# Antibody variants against a Streptomyces DUF3426 protein

The starting design is an antibody Fv with no reliably predicted position on its target, a DUF3426 domain-containing protein from Streptomyces. All structures and outcomes here are computational predictions, and none comes from an experiment.

Target, possibly one domain of the protein: MSRTRKGPGRRARAAGVVTAAVLALTAGCAEEDVPPDAASAAEEVKEELREIRDGIVATGDVDVRGTEIDDEGRAVAELAVANSGDETDSYAIQVNFHDGNGDLADVVLVTVSSVAPGDTVRATARSHLDLPERTTAEAVMAVRH

Starting design: VH: QVQLQESGPGLVKPSETLSLTCTVSGFIVGDHEWHWVRQAPGKGLEWLGVIGDSGSTDYNTPFTSRLTISVDTSKNQFSLKLSSVTAADTAVYYCAREYFFALAHWGQGTLVTVSS VL: EIVLTQSPDFQSVTPKEKVTITCRASQSVGDYLHWYQQKPDQSPKLLIKHASTLESGIPSRFSGSGSGTDFTLTINSLEAEDAATYYCQQSYKDPSTFGQGTKLEIK

Predicted starting complex, target first:
Amino acid sequence: MSRTRKGPGRRARAAGVVTAAVLALTAGCAEEDVPPDAASAAEEVKEELREIRDGIVATGDVDVRGTEIDDEGRAVAELAVANSGDETDSYAIQVNFHDGNGDLADVVLVTVSSVAPGDTVRATARSHLDLPERTTAEAVMAVRH
Amino acid sequence: QVQLQESGPGLVKPSETLSLTCTVSGFIVGDHEWHWVRQAPGKGLEWLGVIGDSGSTDYNTPFTSRLTISVDTSKNQFSLKLSSVTAADTAVYYCAREYFFALAHWGQGTLVTVSS
Amino acid sequence: EIVLTQSPDFQSVTPKEKVTITCRASQSVGDYLHWYQQKPDQSPKLLIKHASTLESGIPSRFSGSGSGTDFTLTINSLEAEDAATYYCQQSYKDPSTFGQGTKLEIK
């Protein structure tokens, strides 16, 4: 029953562990298009997922293996993506971050290209915001295509 | 400071089970991902497997039928069991803590010899 | 399984020289490529994570570069204490794998 806990967080280095948040896909005009809260960010990510052509819901292919706070204060979730299908597919994954009270604190979209059938690959979800040490992460929706 | 320490028998007979424990200090074992890596004498490093903070495991393909990695949160330890060992399993065994997918902290290693 | 091939297997070098070690992956690993140093009878020590990020406490003479399939570890001014075996590791695709190692000796 190991549960995700934060390792010690410090000011994060500019690590190469970066998964681009795709929330900026919503127009690029950041100031006026920035979602006012996590629920709005979640709806934007859900809309991106719905626009994927020929997608198959594959949330069960994604495992969140751990969540850490990096030296910059961002939450970083480690994902394992195991293609249970019979074709090579790309994945788009909604990851929700919850603070220590269980409240939704951030939402990001993670993409992973060309996962062959039966392969398991790792990917990173990194929050847009500084989040507290007890932050947890959940992959709440995934689409393979 | 010393944060990971492997322990277990240094000599194991063929066909028996190799059992090692990694004692963790400075970290809560349930909060991190833990790896086992081994190194046969004079050879390179071989990844054995990982256990995540959710309890999920992933094992290197040749070991899927013989390897078990587990966590004991009450003792702040994680463990390796490798069944049906042969001389080919003689190696230094390392436990390690993952940080951002890299193995940032390593134990000192313990030699296990498989011999009659 | 992703095979990592290092080059060279062995190199004898003079202090103060620049040393380059390469790691080639059999398929793309993005930037999930890490470098370790192992001195005789010691545990491996993380030097560089994610291709180019220097681990805290590691001297700045060490640097890494590359992405995808081709990666390089550079030691810009070799010190005697850098005599060791160096390994690359990919953590992108299970099972995680290591290169075969590159042994550096100081003349």

Binder residues carry H: for the heavy chain or L: for the light chain, and target residues have no prefix. Numbering is sequential along each chain. Each candidate is made from, and compared with, the baseline, meaning the best design so far.

## 1. H:H32->V

This CDR-H1 substitution comes out behind in the prediction. Valine replaces a polar ring with a small hydrophobic branch, but neither version docks convincingly, so contacts cannot explain the loss.

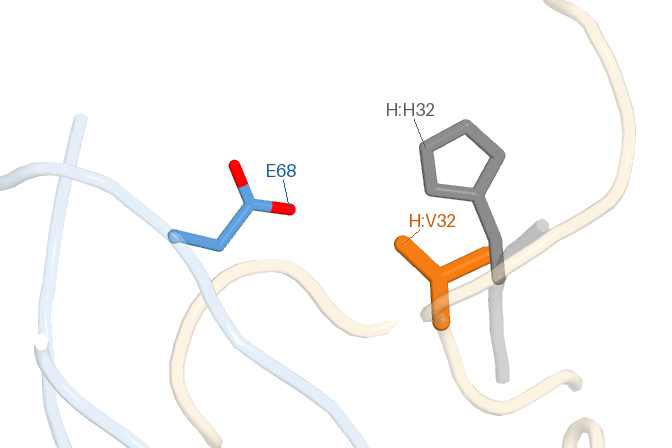
H:H32->V near target E68, with the old binder overlaid on the new pose, the old side chain gray, the new one orange and target residues blue. Each close-up shows one of several predicted models, with close polar atoms joined by dashes; the text counts only contacts that most of the models share.

## 2. L:D31->S

Computed binding goes down with serine at this CDR-L1 position. A negative charge is removed, but the placement remains too uncertain to identify any partner for it.

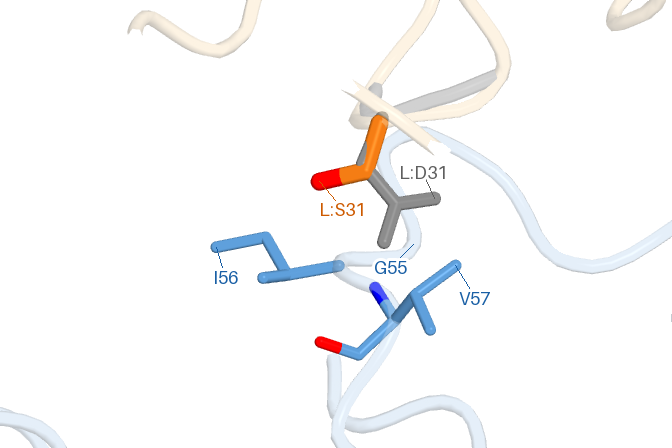
L:D31->S with target G55, I56 and V57, the old binder overlaid on the new pose.

## 3. H:G30->S

Giving this CDR-H1 glycine a small polar side chain leaves predicted binding about the same. There is still no dependable interface to inspect, and the starting design remains the baseline.

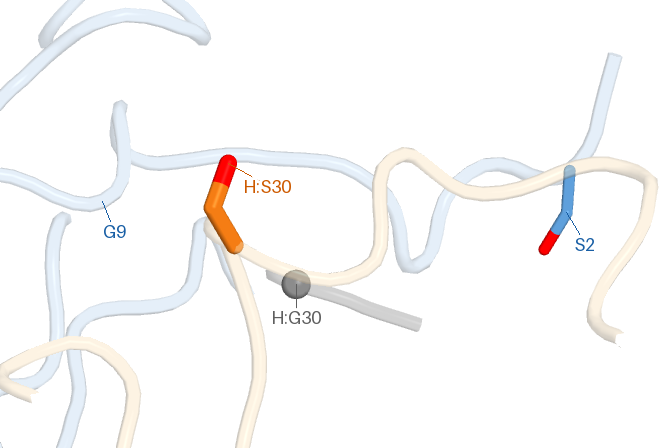
H:G30->S with target S2 and G9.

## 4. H:F100->L/H:F101->Y

With these two CDR-H3 substitutions, the candidate is expected to be a stronger binder and becomes the baseline. The antibody now takes a definite position on the target's strands. H:L100 rests against D70 and V76, and its backbone hydrogen-bonds to E78. H:Y101 lies against E78 and R122 and hydrogen-bonds to the backbones of L79 and A123.

Leucine may fit beside V76 better than a ring, while tyrosine supplies a hydroxyl that phenylalanine lacks. Because they arrive together, neither can take the credit alone.

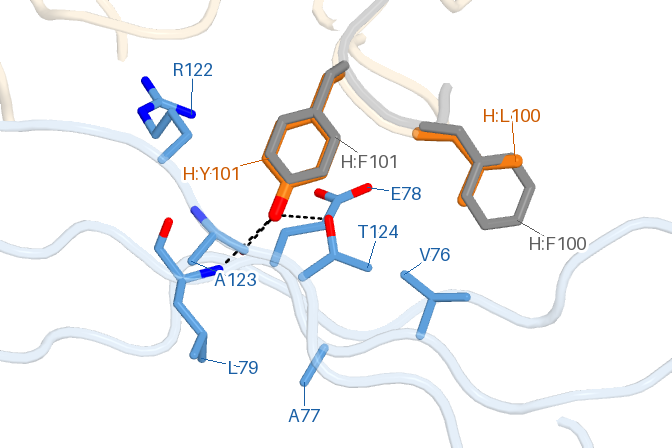
H:F100->L/H:F101->Y among target V76, E78, L79, R122 and A123.

## 5. L:Y92->T

Threonine at this CDR-L3 position is predicted to diminish binding sharply. The tyrosine leans on V121 and makes a backbone-to-backbone hydrogen bond with R122, whereas the candidate has no reliable placement. Threonine offers the same backbone groups, which suggests that the ring's packing helps hold them against the target strand.

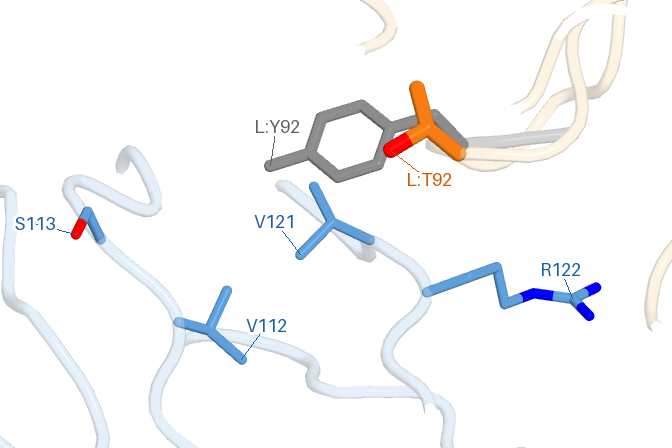
L:Y92->T overlaid on the baseline pose, with target V112, S113, V121 and R122.

## 6. L:Y32->W

The candidate with tryptophan in CDR-L1 comes out far behind in the prediction. L:Y32 hydrogen-bonds to T124, and after its replacement the docking becomes uncertain. Tryptophan is also aromatic, but it is bulkier and lacks the hydroxyl, and either difference could matter.

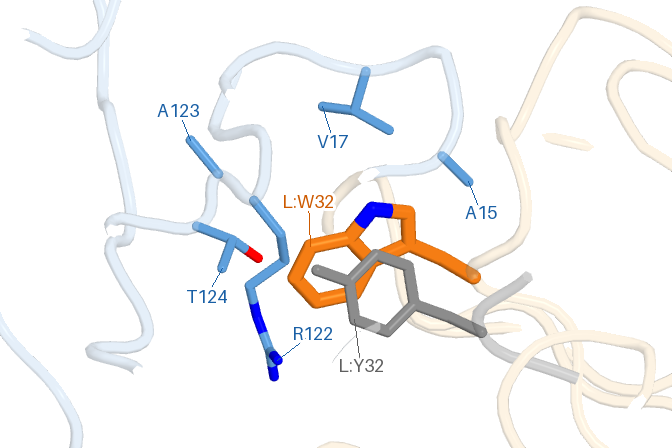
L:Y32->W with target A15, V17, R122, A123 and T124.

## 7. H:E98->D

Shortening this CDR-H3 acid is predicted to be helpful, and the substitution is carried forward. The glutamate sits near E78, another negative charge. The antibody shifts, but the aspartate is still near E78, so the contacts do not clearly explain the gain. The shorter side chain may allow a better overall fit.

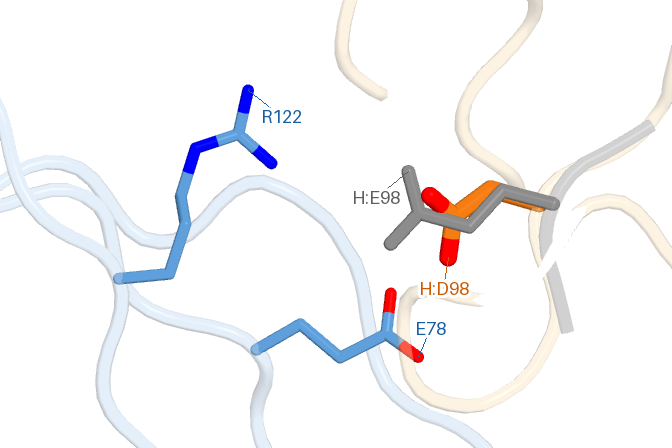
H:E98->D beside target E78 and R122.

## 8. H:D31->M

Computed binding falls steeply with methionine at this CDR-H1 position. The aspartate only grazes T67, yet the candidate loses its well-defined placement. So faint a contact does not account for so large an effect.

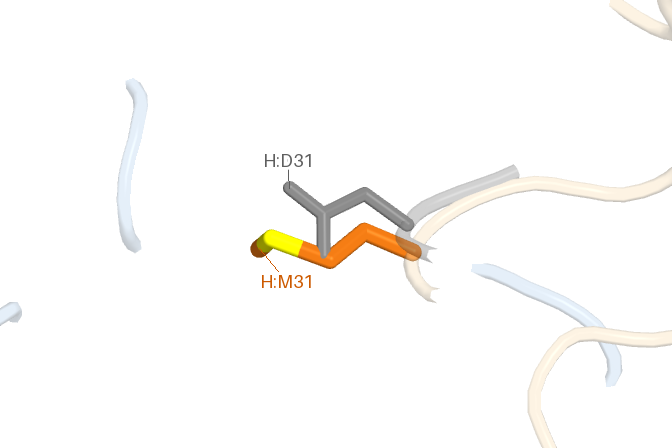
H:D31->M overlaid on the baseline pose, with no target residue close enough to draw.

## 9. H:S56->Q

This CDR-H2 substitution is predicted to be harmless but no improvement, so the baseline keeps serine. H:S56 hydrogen-bonds to D63 and R65, which glutamine merely brushes. Elsewhere, H:Y101 loses its bond to the A123 backbone but gains packing against T124, and L:Y32 meets A123. These gains and losses may roughly cancel.

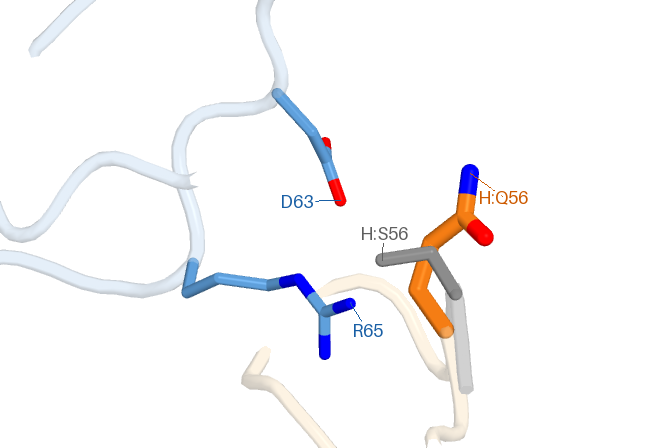
H:S56->Q beside target D63 and R65.

## 10. H:G52->E/H:Y101->F

This pair is expected to give a much weaker binder. In the baseline, H:G52 in CDR-H2 just reaches R65, while H:Y101 lies against E78, R122 and A123 and bonds to the L79 and A123 backbones. The candidate cannot be placed with confidence. Added bulk and charge at H:52, the missing hydroxyl at H:101, or both could be responsible.

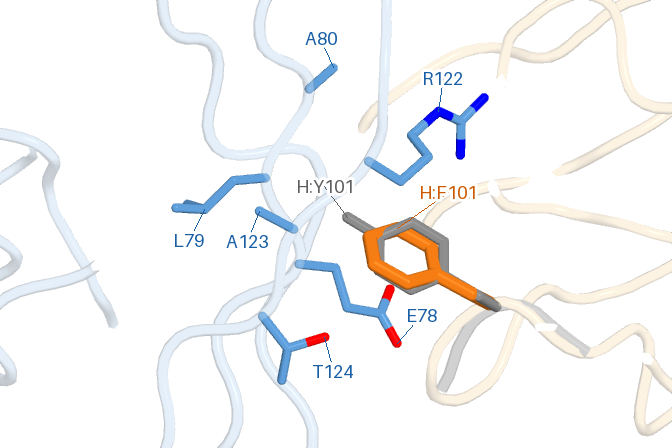
H:Y101->F overlaid on the baseline pose, with target E78, L79, R122 and A123.

## 11. H:Y99->N

Asparagine at this CDR-H3 position is predicted to be very harmful. The tyrosine lies along E68 and hydrogen-bonds to the I69 backbone, and without it no trustworthy arrangement emerges. Asparagine can form hydrogen bonds too, but probably lacks the reach and broad surface to do both jobs.

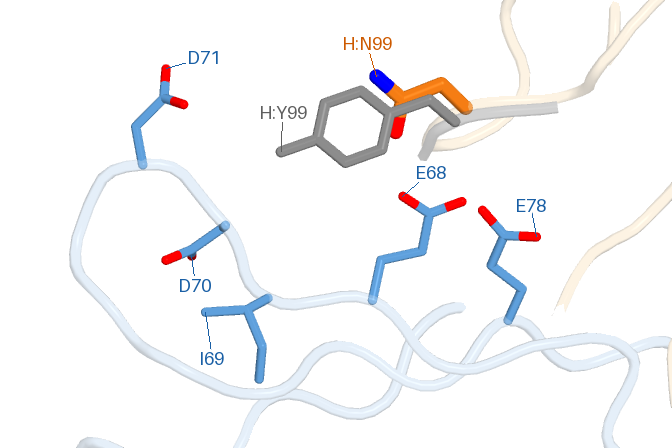
H:Y99->N with target E68, I69, D70, D71 and E78.

## 12. H:G52->D

With aspartate in place of this glycine, computed binding goes far down. The faint contact with R65 becomes a salt bridge, but the new charge also lies near the acidic D63. The antibody shifts, breaking the backbone hydrogen bond between H:D53 and R65 and the bonds from H:S56 to D63 and R65. New packing, of H:Y101 against T124 and L:Y32 against A123, does not compensate. The salt bridge seems to cost more in repulsion and displacement than it returns.

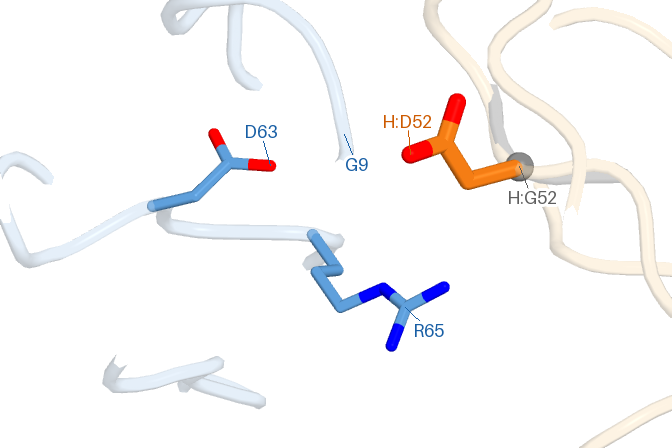
H:G52->D near target D63 and R65, the old binder overlaid on the new pose.

## 13. H:Y101->S

Serine at this position is predicted to boost binding greatly, and the candidate becomes the baseline. The tyrosine's packing against E78 and A123 disappears, along with its bonds to the target backbone. Serine instead hydrogen-bonds to E78 and stays in contact with R122.

As the antibody shifts, H:D98 gains a salt bridge with R122, L:Y32 settles against R122, and H:V50 meets R65. H:E33 also escapes the like charge of E78. In exchange, R65 loses its hydrogen bond with H:S56 and its salt bridge with H:D58. A plausible reading is that the ring, despite its own contacts, keeps the surrounding residues from a better fit.

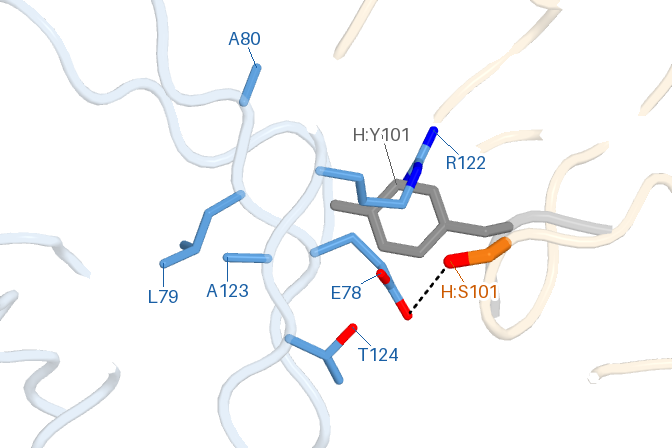
H:Y101->S among target E78, L79, R122 and A123.

## 14. H:G52->D/H:S54->R

These two CDR-H2 substitutions come out far behind in the prediction. Locally they look attractive. H:D52 presses against R65 and forms a salt bridge with it, while H:R54 replaces serine's hydrogen bond to D63 with a salt bridge and also bonds to the V64 backbone. In addition, H:E33 pairs with R65 and L:Y32 meets A123.

However, the antibody moves, losing the H:V50 packing against R65, the H:S56 bond to D63 and the H:D53 backbone bond to R65. Both candidates carrying H:D52 lose those two bonds, which suggests that the aspartate disturbs the loop's seating. The separate effect of H:R54 is unknown.

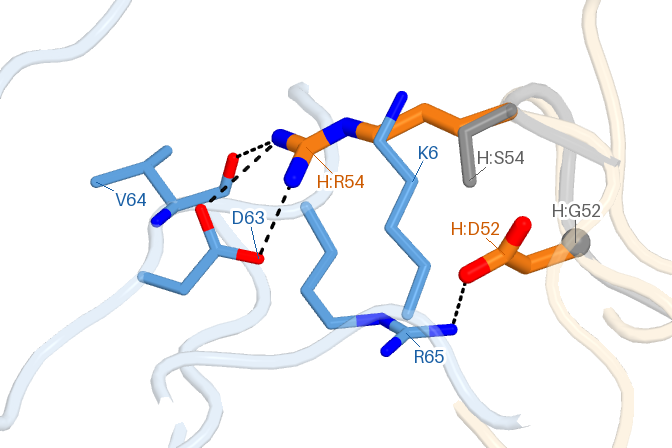
H:G52->D/H:S54->R near target D63, V64 and R65, the old binder overlaid on the new pose.

## 15. H:L100->Y

Tyrosine here is expected to make a weaker binder, so leucine stays. The ring keeps contact with V76 but trades D70 for T124. In the shifted complex, H:E33 and H:D58 form salt bridges with R65, and H:Y99 bonds to D71. Meanwhile H:V50 leaves R65, and H:S101 loses its bond to E78. The larger side chain may push the antibody out of a better arrangement.

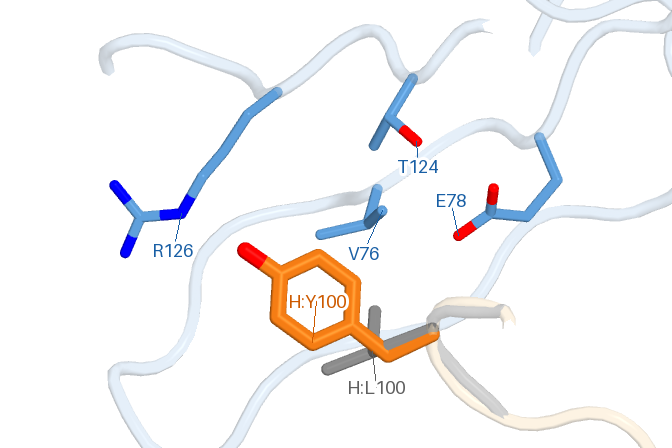
H:L100->Y with target V76, E78, T124 and R126, the old binder overlaid on the new pose.

## The best design and what the target wants

Candidate 13 is the best of the series, carrying H:E98->D/H:F100->L/H:F101->S relative to the start. It is expected to be a much stronger binder than the starting design, and its interface is modelled with confidence.

Final design: VH: QVQLQESGPGLVKPSETLSLTCTVSGFIVGDHEWHWVRQAPGKGLEWLGVIGDSGSTDYNTPFTSRLTISVDTSKNQFSLKLSSVTAADTAVYYCARDYLSALAHWGQGTLVTVSS VL: EIVLTQSPDFQSVTPKEKVTITCRASQSVGDYLHWYQQKPDQSPKLLIKHASTLESGIPSRFSGSGSGTDFTLTINSLEAEDAATYYCQQSYKDPSTFGQGTKLEIK

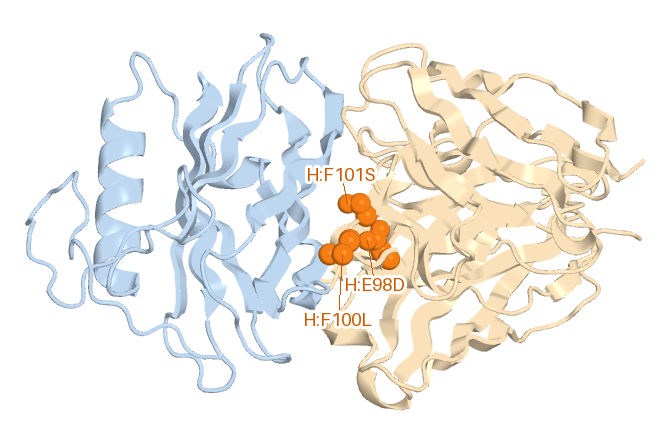
The whole final complex, with the target pale blue, the binder pale orange and the side chains that differ from the start as orange spheres.

The predictions favor a binder that pairs its backbone with the target's strands, through H:D53 at R65, L:Y92 at R122 and L:D94 at T120. Complementary charges surround these bonds: H:E33 and H:D98 meet R122, L:D94 meets R65, H:R97 meets E68, and L:K93 meets D119.

In CDR-H3, they favor a short acid at H:98, tyrosine at H:99, an aliphatic side chain at H:100 and a small polar one at H:101. They also favor keeping the tyrosines at L:32 and L:92, the glycine at H:52, and the histidine at H:32, which bonds to E68 in the final model. Aspartate at both H:31 and L:31 outranks the alternatives tried, for reasons the contacts leave open.

The predictions argue against an acid at H:52, an aromatic ring at H:100 or H:101, and small replacements for H:Y99 or L:Y92. They also caution against adding salt bridges at the expense of the backbone pairing and packing around R65.